Our target is a putative pre-16S rRNA nuclease from bacteria.

Here is its sequence: MKVLSIDFGTKRVGLAISDPDQIFAFPYKVMERTTRDAMFSELLEIIENEKVGDIVIGLPLSLDGEDTLTTRQVRNFAASLERRVDLPIHLVDERLSSIAAEDELKEAGLWDRKRKKNLDSQAAKIILETWLARA

And here is the starting nanobody, numbered straight along the chain: EVQLVESGGGVVQPGGSLRLSCAASGFTLSKELLYWYRQAAGIERELIASIYGNGRGLYVKSVKGRFTISRDNSENTMYLQMNSLRAEDTGLYYCATLPWLTVGSPAILHWGQGTLVTVSS

Co-folded model of the target and the binder:
Amino acid sequence: MKVLSIDFGTKRVGLAISDPDQIFAFPYKVMERTTRDAMFSELLEIIENEKVGDIVIGLPLSLDGEDTLTTRQVRNFAASLERRVDLPIHLVDERLSSIAAEDELKEAGLWDRKRKKNLDSQAAKIILETWLARA
Amino acid sequence: EVQLVESGGGVVQPGGSLRLSCAASGFTLSKELLYWYRQAAGIERELIASIYGNGRGLYVKSVKGRFTISRDNSENTMYLQMNSLRAEDTGLYYCATLPWLTVGSPAILHWGQGTLVTVSS
């Protein structure tokens, strides 16, 4: 089954997805934030349609590893998603993923400062790659 | 008991190189998120490198291109190769690990005691 990764933000939600064998990660989608119910409905639809078996959510810790307000917002999102799905949910430190995502987009010639939305799905890909390489 | 022990610090001239080691005991490094931090006198500890994605090193701008993080799972050890060292790289260098988290788990880093790097002429 595939793994879905989520870079949760207040304005946008970046998504990446694995292949069924969990070897590769691909940027999937950037969702604009709508109502809470609409966001979760779209996520549940993606989870069902893509045959997702595990979820990974980026956790934005401070540089010293402590929780911030943003960290609390992500933890609340993760708890709400856990109540809606019967799937394992894992949290992954994302502190450097945005920097890495920008660098990868620049290397590929795809970075455009006016289209920072690409950064969110690329950051989700980095989070997913980190999870897939864990063993 | 979880233990991280850094070594390899020392005094080096600008432009020189050092290789830091972080040996882990009581747990398996390959099952943890891996980091190097540094702390200069009078400032907060800063994250400088981690392993991300498909095992590739991730670095802050000030060290990118000069430092390389790596891991040797057979020795349960991670490394920081530091090249082209500068005076501003002087500080106490820590390795740190974070276990994979579940919903509701606190994020508690495990820290080494640090190894001192001094870059001076």

Every structure and every change in binding that follows is a computed prediction, and none has been confirmed by measurement.

We begin with P106Q. Versus the parent, meaning the best design so far, this mutant is predicted to be much the weaker binder. Pro106, in the binder's CDR3, only grazes the target's Arg75, yet with glutamine the binder cannot be placed reliably on the target. Proline restricts the backbone, so its value may lie in shaping the loop. We keep it.

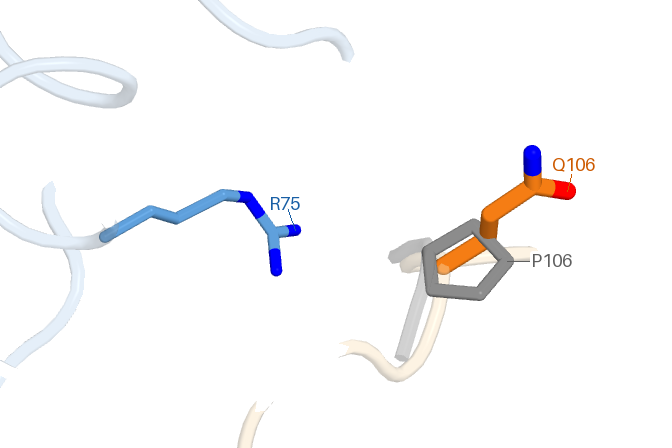
P106Q beside the target's Arg75, with the old side chain in gray, the new one in orange and target residues in blue. Only one of the repeated predictions is pictured each time, with dashes for its possible hydrogen bonds; the text goes by what most predictions agree on, which may be fewer bonds.

With L109A, the binder's predicted hold on the target loosens sharply. Leu109, also in CDR3, brushes the target's Asp64, Gly65 and Arg95, and the alanine mutant has no dependable bound structure. Even a light contact may need more bulk than a methyl group supplies. Leucine stays.

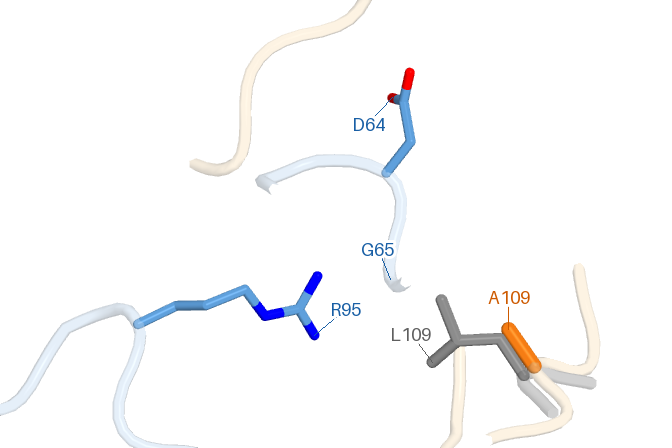
L109A near the target's Asp64, Gly65 and Arg95.

Next is L58V/L109V; relative to the parent, computed binding deteriorates. The binder's Leu58, in CDR2, rests against the target's Leu96 and Ala100, while Leu109 makes the light contacts we just met. Valine is hydrophobic but shorter, so it may fail to reach. Without a trustworthy model of the complex we cannot check that or divide the blame, and we take neither mutation.

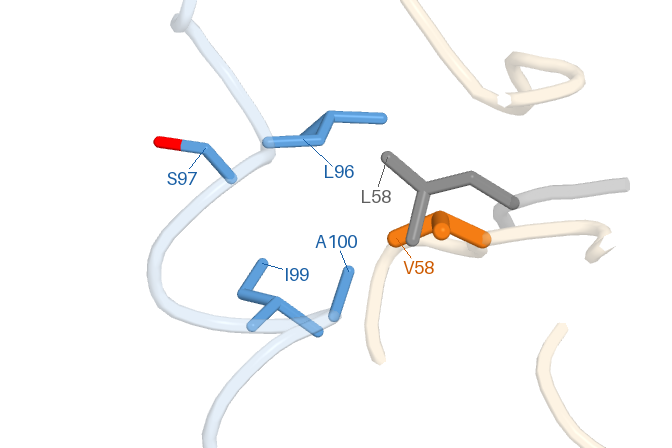
L58V with the target's Leu96, Ser97, Ile99 and Ala100.

Provided Y52A is present, the binder's hold is expected to tighten. Tyr52, in CDR2, lies against the target's Ile126. Alanine instead meets the target's Thr130, a turn along the same helix, and the binder's Leu33 joins it there. Removing the ring plausibly lets the binder settle closer to that helix. This mutant becomes the parent.

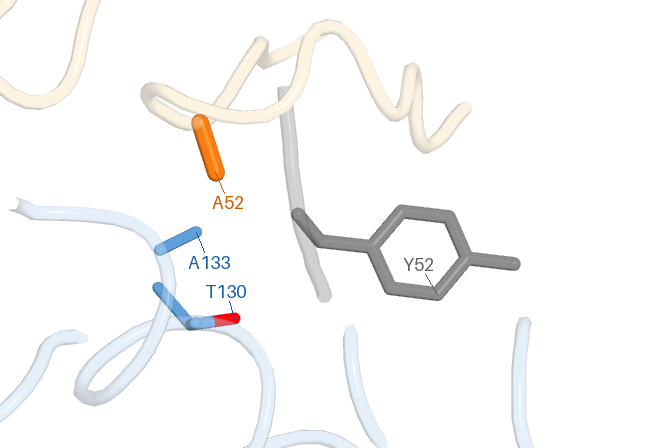
Y52A near the target's Thr130 and Ala133, with the old binder laid onto the new pose.

Against the new parent, Y35R likely loses on predicted binding, by a wide margin. Tyr35, in CDR1, both leans on the target's Asp93 and hydrogen-bonds to it. Arginine makes a salt bridge to that aspartate, but also brings positive charge close to the target's Arg95, and the binder's Leu58 loses the target's Ala100. Repulsion and lost packing may outweigh the new bridge, so always look at a charged partner's neighbours. We retain tyrosine.

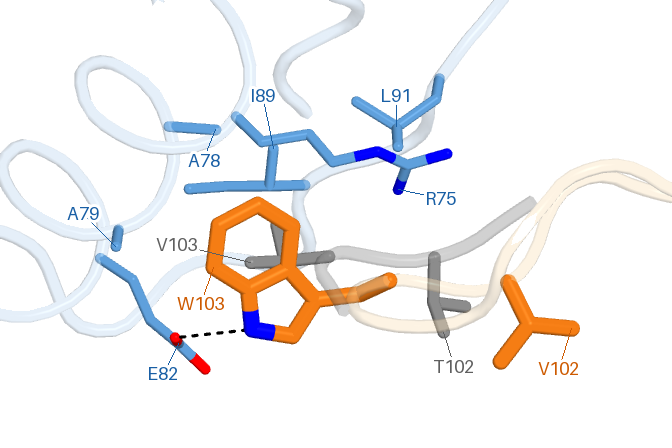
Y35R with the target's Asp93 and Arg95.

Versus the parent, the T102V/V103W mutant is modelled as a far weaker binder. In CDR3, Thr102 skims the target's Ile89 and Leu91, while Val103 nestles among the target's Ala78, Ala79, Glu82 and Ile89. No convincing complex emerges for the mutant. Tryptophan may be too large for this space between helix and strand, although the mutation beside it could contribute. Both are dropped.

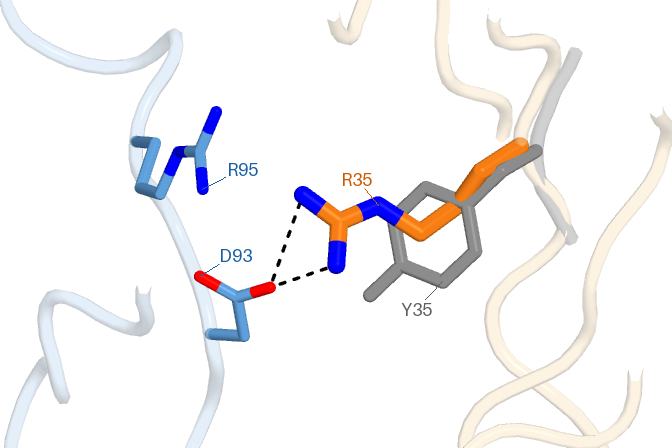
T102V/V103W among the target's Arg75, Ala78, Ala79, Glu82, Ile89 and Leu91.

With L33G/S50W, the computed hold loosens greatly. Leu33, in CDR1, has been in contact with the target's Thr130 since Y52A, and Ser50, in CDR2, just reaches the target's Leu96. Glycine removes a packing side chain, and tryptophan adds bulk where there may be little room. Either could be why the mutant's placement is uncertain, and the parent stands.

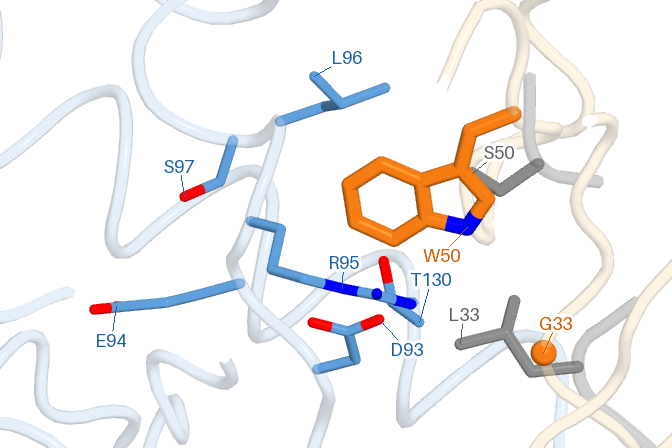
L33G/S50W with the target's Asp93 through Ser97 and Thr130.

Now S105D; relative to the parent, predicted binding improves. This CDR3 position makes a backbone hydrogen bond to the target's Arg75 both before and after, so the contacts do not explain the gain. A negative charge in the general vicinity of that arginine may help, though no salt bridge appears. We carry Asp105 forward alongside Ala52.

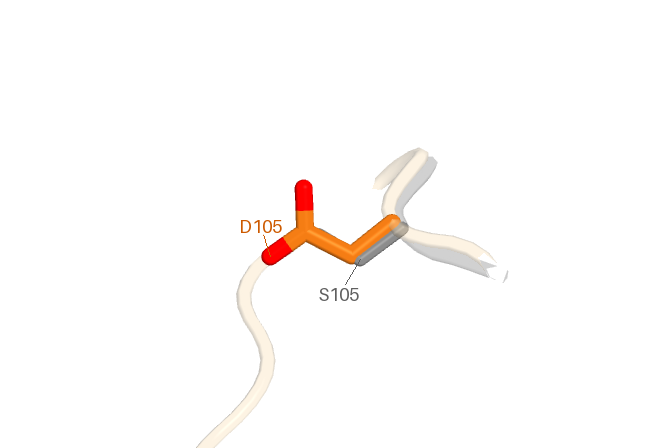
S105D, with no target residue close enough to be drawn.

Provided D105I is present, the hold is expected to loosen a great deal. The backbone bond to the target's Arg75 survives, but the rest of CDR3 rearranges its contacts. The binder's Leu101, Thr102 and Val103 pick up the target's Val92, Arg75 and Leu91, respectively. In exchange, Leu101 loses its backbone pairing with the target's Leu91, and the binder's Trp100 and Val103 leave the target's Thr130 and Glu82. A branched, hydrophobic side chain may distort the loop, so aspartate stays.

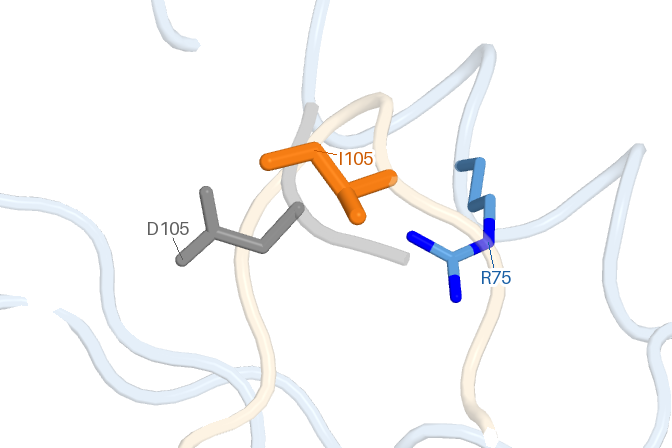
D105I beside the target's Arg75.

Against the parent, Y35F likely ties on computed binding. Phenylalanine gives up the hydrogen bond to the target's Asp93 but keeps its ring against that residue. Taken with the arginine mutant, this suggests that the uncharged ring matters more than the hydroxyl. With nothing gained, the parent keeps Tyr35.

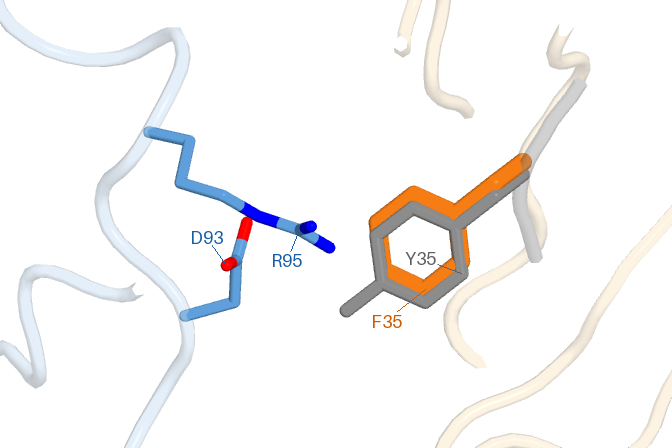
Y35F with the target's Asp93 and Arg95.

Versus the parent, G53S/L58I is predicted to be much the weaker binder. Both positions are in CDR2. Gly53 hardly meets the target's Ala133, whereas serine sits against it, and isoleucine keeps leucine's contacts with the target's Leu96 and Ala100. The binder's Lys31 also gains a hydrogen bond to the backbone of the target's Arg134, and the binder's Leu98 reaches the target's Asp93. Nothing in these contacts explains the loss. We keep the parent.

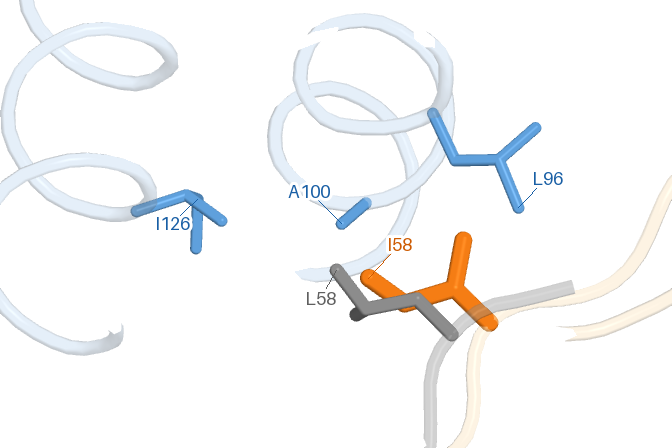
L58I with the target's Leu96, Ala100 and Ile126.

With G53R, the modelled hold loosens. Arginine makes fuller contact with the target's Ala133 than glycine does, but the binder's Asn54 loses its own contact there. The binder's Leu58 and Trp100 come away from the target's Ala100 and Arg134, and the binder's Lys61 ends up near the like-charged Lys106 of the target. A side chain here may nudge the whole binder out of position. Glycine remains.

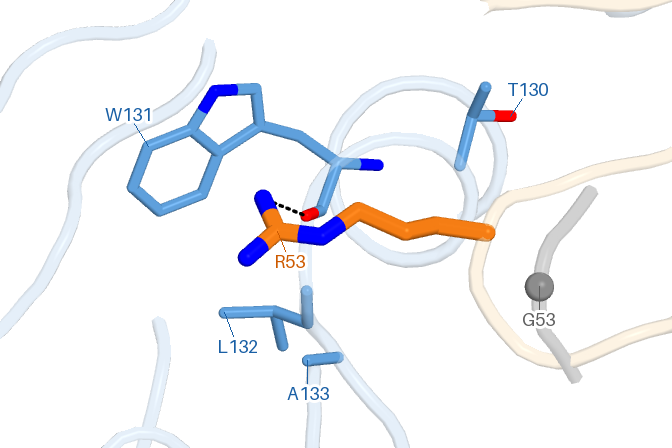
G53R near the target's Thr130, Trp131, Leu132 and Ala133.

At the same position comes G53W; relative to the parent, predicted binding deteriorates severely. Tryptophan lies against the target's Ala133 and Arg134, while the binder's Leu33 loses the target's Thr130. Each replacement of Gly53 adds local contact, and each of those mutants fares worse. Perhaps the loop needs glycine's small size or its backbone freedom, and again it stays.

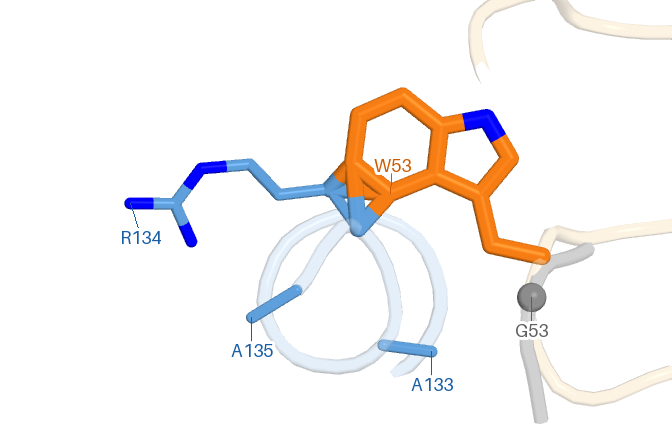
G53W near the target's Ala133, Arg134 and Ala135.

Provided G104Y/D105E is present, the hold is expected to loosen. In CDR3, Gly104 only brushes the target's Arg75, whereas tyrosine rests on the target's Ala79 and hydrogen-bonds to its Glu82. The binder's Glu105 keeps the backbone bond to Arg75, and its Val103 gains one but loses contact with Glu82. The tyrosine may unseat that valine, or glutamate may suit the loop less well than aspartate. We cannot separate the two, and we adopt neither.

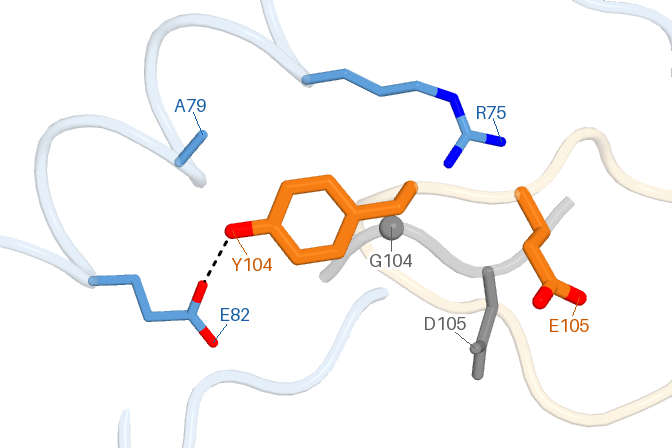
G104Y/D105E with the target's Arg75, Ala79 and Glu82.

Against the parent, A107R likely loses heavily on predicted binding. Ala107, in CDR3, sets its methyl group against the target's Leu61. With arginine there is no reliable bound arrangement to inspect, but a long, charged side chain is plausibly a poor match for a close hydrophobic contact. We stay with alanine.

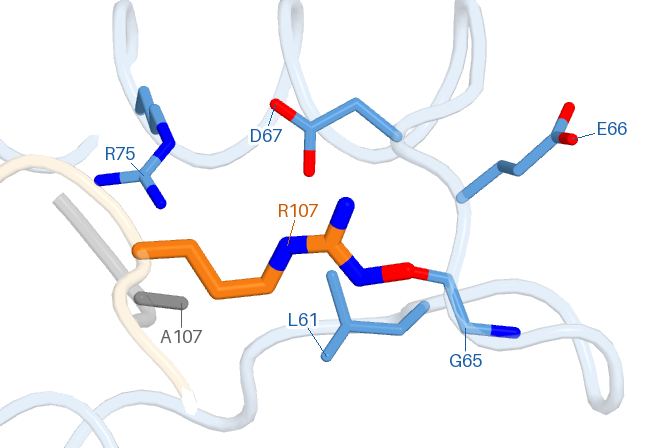
A107R with the target's Leu61, Gly65, Glu66, Asp67 and Arg75.

Versus the parent, the L101K mutant is computed to be far the weaker binder. Leu101, in CDR3, pairs backbone to backbone with Leu91 on a strand of the target. Lysine could in principle make the same hydrogen bond, yet the mutant cannot be positioned with any confidence. The hydrophobic side chain may help seat this stretch of backbone, so leucine is kept.

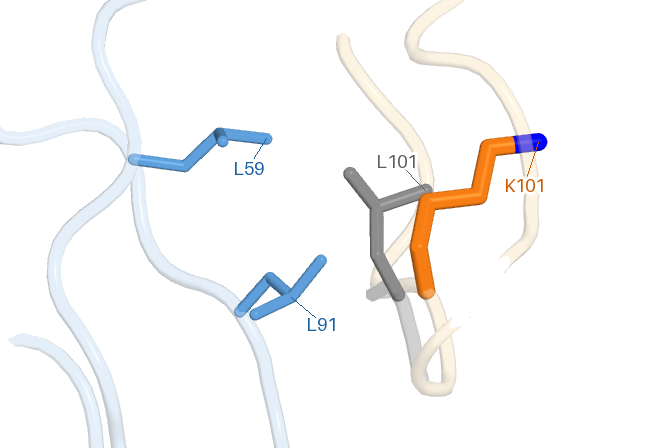
L101K near the target's Leu59 and Leu91.

With E32Y/L109F, the binder's predicted hold tightens greatly. In this parent, Leu109 has no steady contact with the target, whereas phenylalanine lies against Leu61, Asp64 and Gly65 in a target loop. Position 32, in CDR1, makes no lasting contact as either glutamate or tyrosine. Elsewhere, the binder's Asn54 trades packing against the target's Ala133 for a backbone hydrogen bond with it. The binder's Leu33 leaves the target's Thr130, and the binder's Arg56 is no longer near the like charge of the target's Lys125. The new ring at 109 is the most visible explanation, but Tyr32 could act indirectly, so the credit belongs to the pair. Both are carried forward.

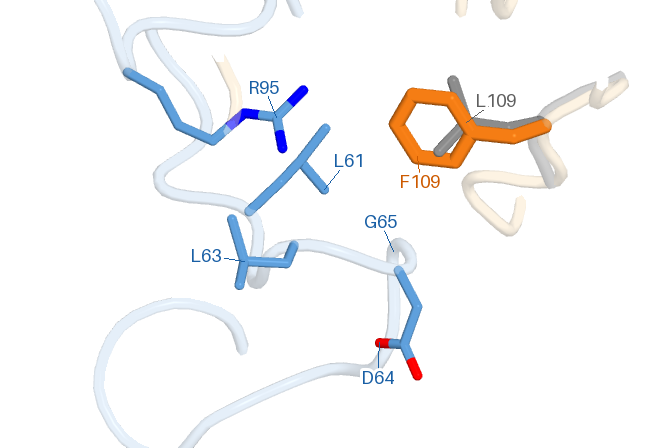
L109F with the target's Leu61, Leu63, Asp64, Gly65 and Arg95.

That makes E32Y/Y52A/S105D/L109F our best design, with a confidently modelled interface and far better predicted binding than the start.

Here is its sequence: EVQLVESGGGVVQPGGSLRLSCAASGFTLSKYLLYWYRQAAGIERELIASIAGNGRGLYVKSVKGRFTISRDNSENTMYLQMNSLRAEDTGLYYCATLPWLTVGDPAIFHWGQGTLVTVSS

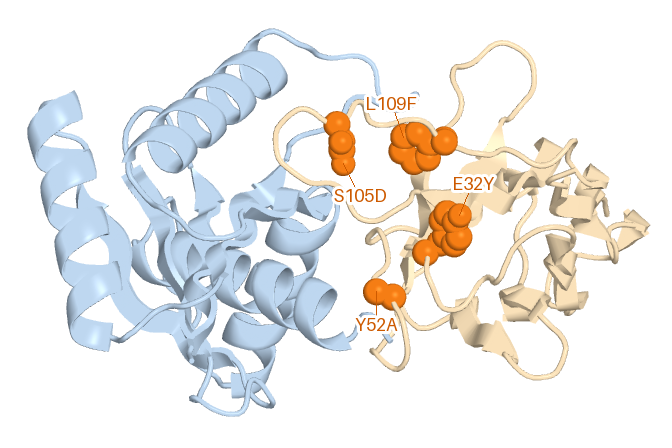
The final complex, with the target in pale blue, the binder in pale orange and the side chains that differ from the start as orange spheres.

So what does this target want? The predictions favor a largely hydrophobic CDR3 with carefully matched sizes. Trp100 spreads across the target's Val92, Thr130, Trp131 and Arg134, Leu101 pairs with the target's strand at Leu91, and compact Val103 fits between helix and strand. Small Ala107 and aromatic Phe109, the latter tested only with Tyr32, cover the target's loop around Leu61. Aspartate at 105 and proline at 106 are preferred despite little side-chain contact.

Outside CDR3, the predictions favor an aromatic ring at 35 against the target's Asp93, alanine at 52 and glycine at 53. The binder's Leu47 and Leu58 cover the target's Leu96, and the binder's Tyr37 hydrogen-bonds to the target's Arg95 and Leu63 backbone. The binder's Arg56, Lys61 and Lys64 form modelled salt bridges with the target's Glu104, Glu102 and Asp103, though no mutant tests them.

What the predictions disfavor in the binder is positive charge at 35, 101 or 107, bulk at 53, isoleucine at 105 and a shortened side chain at 109. Tryptophan at 50 or 103 is also suspect, on the evidence of double mutants alone. And added contact is not enough, because several mutants here gain it locally while predicted binding falls.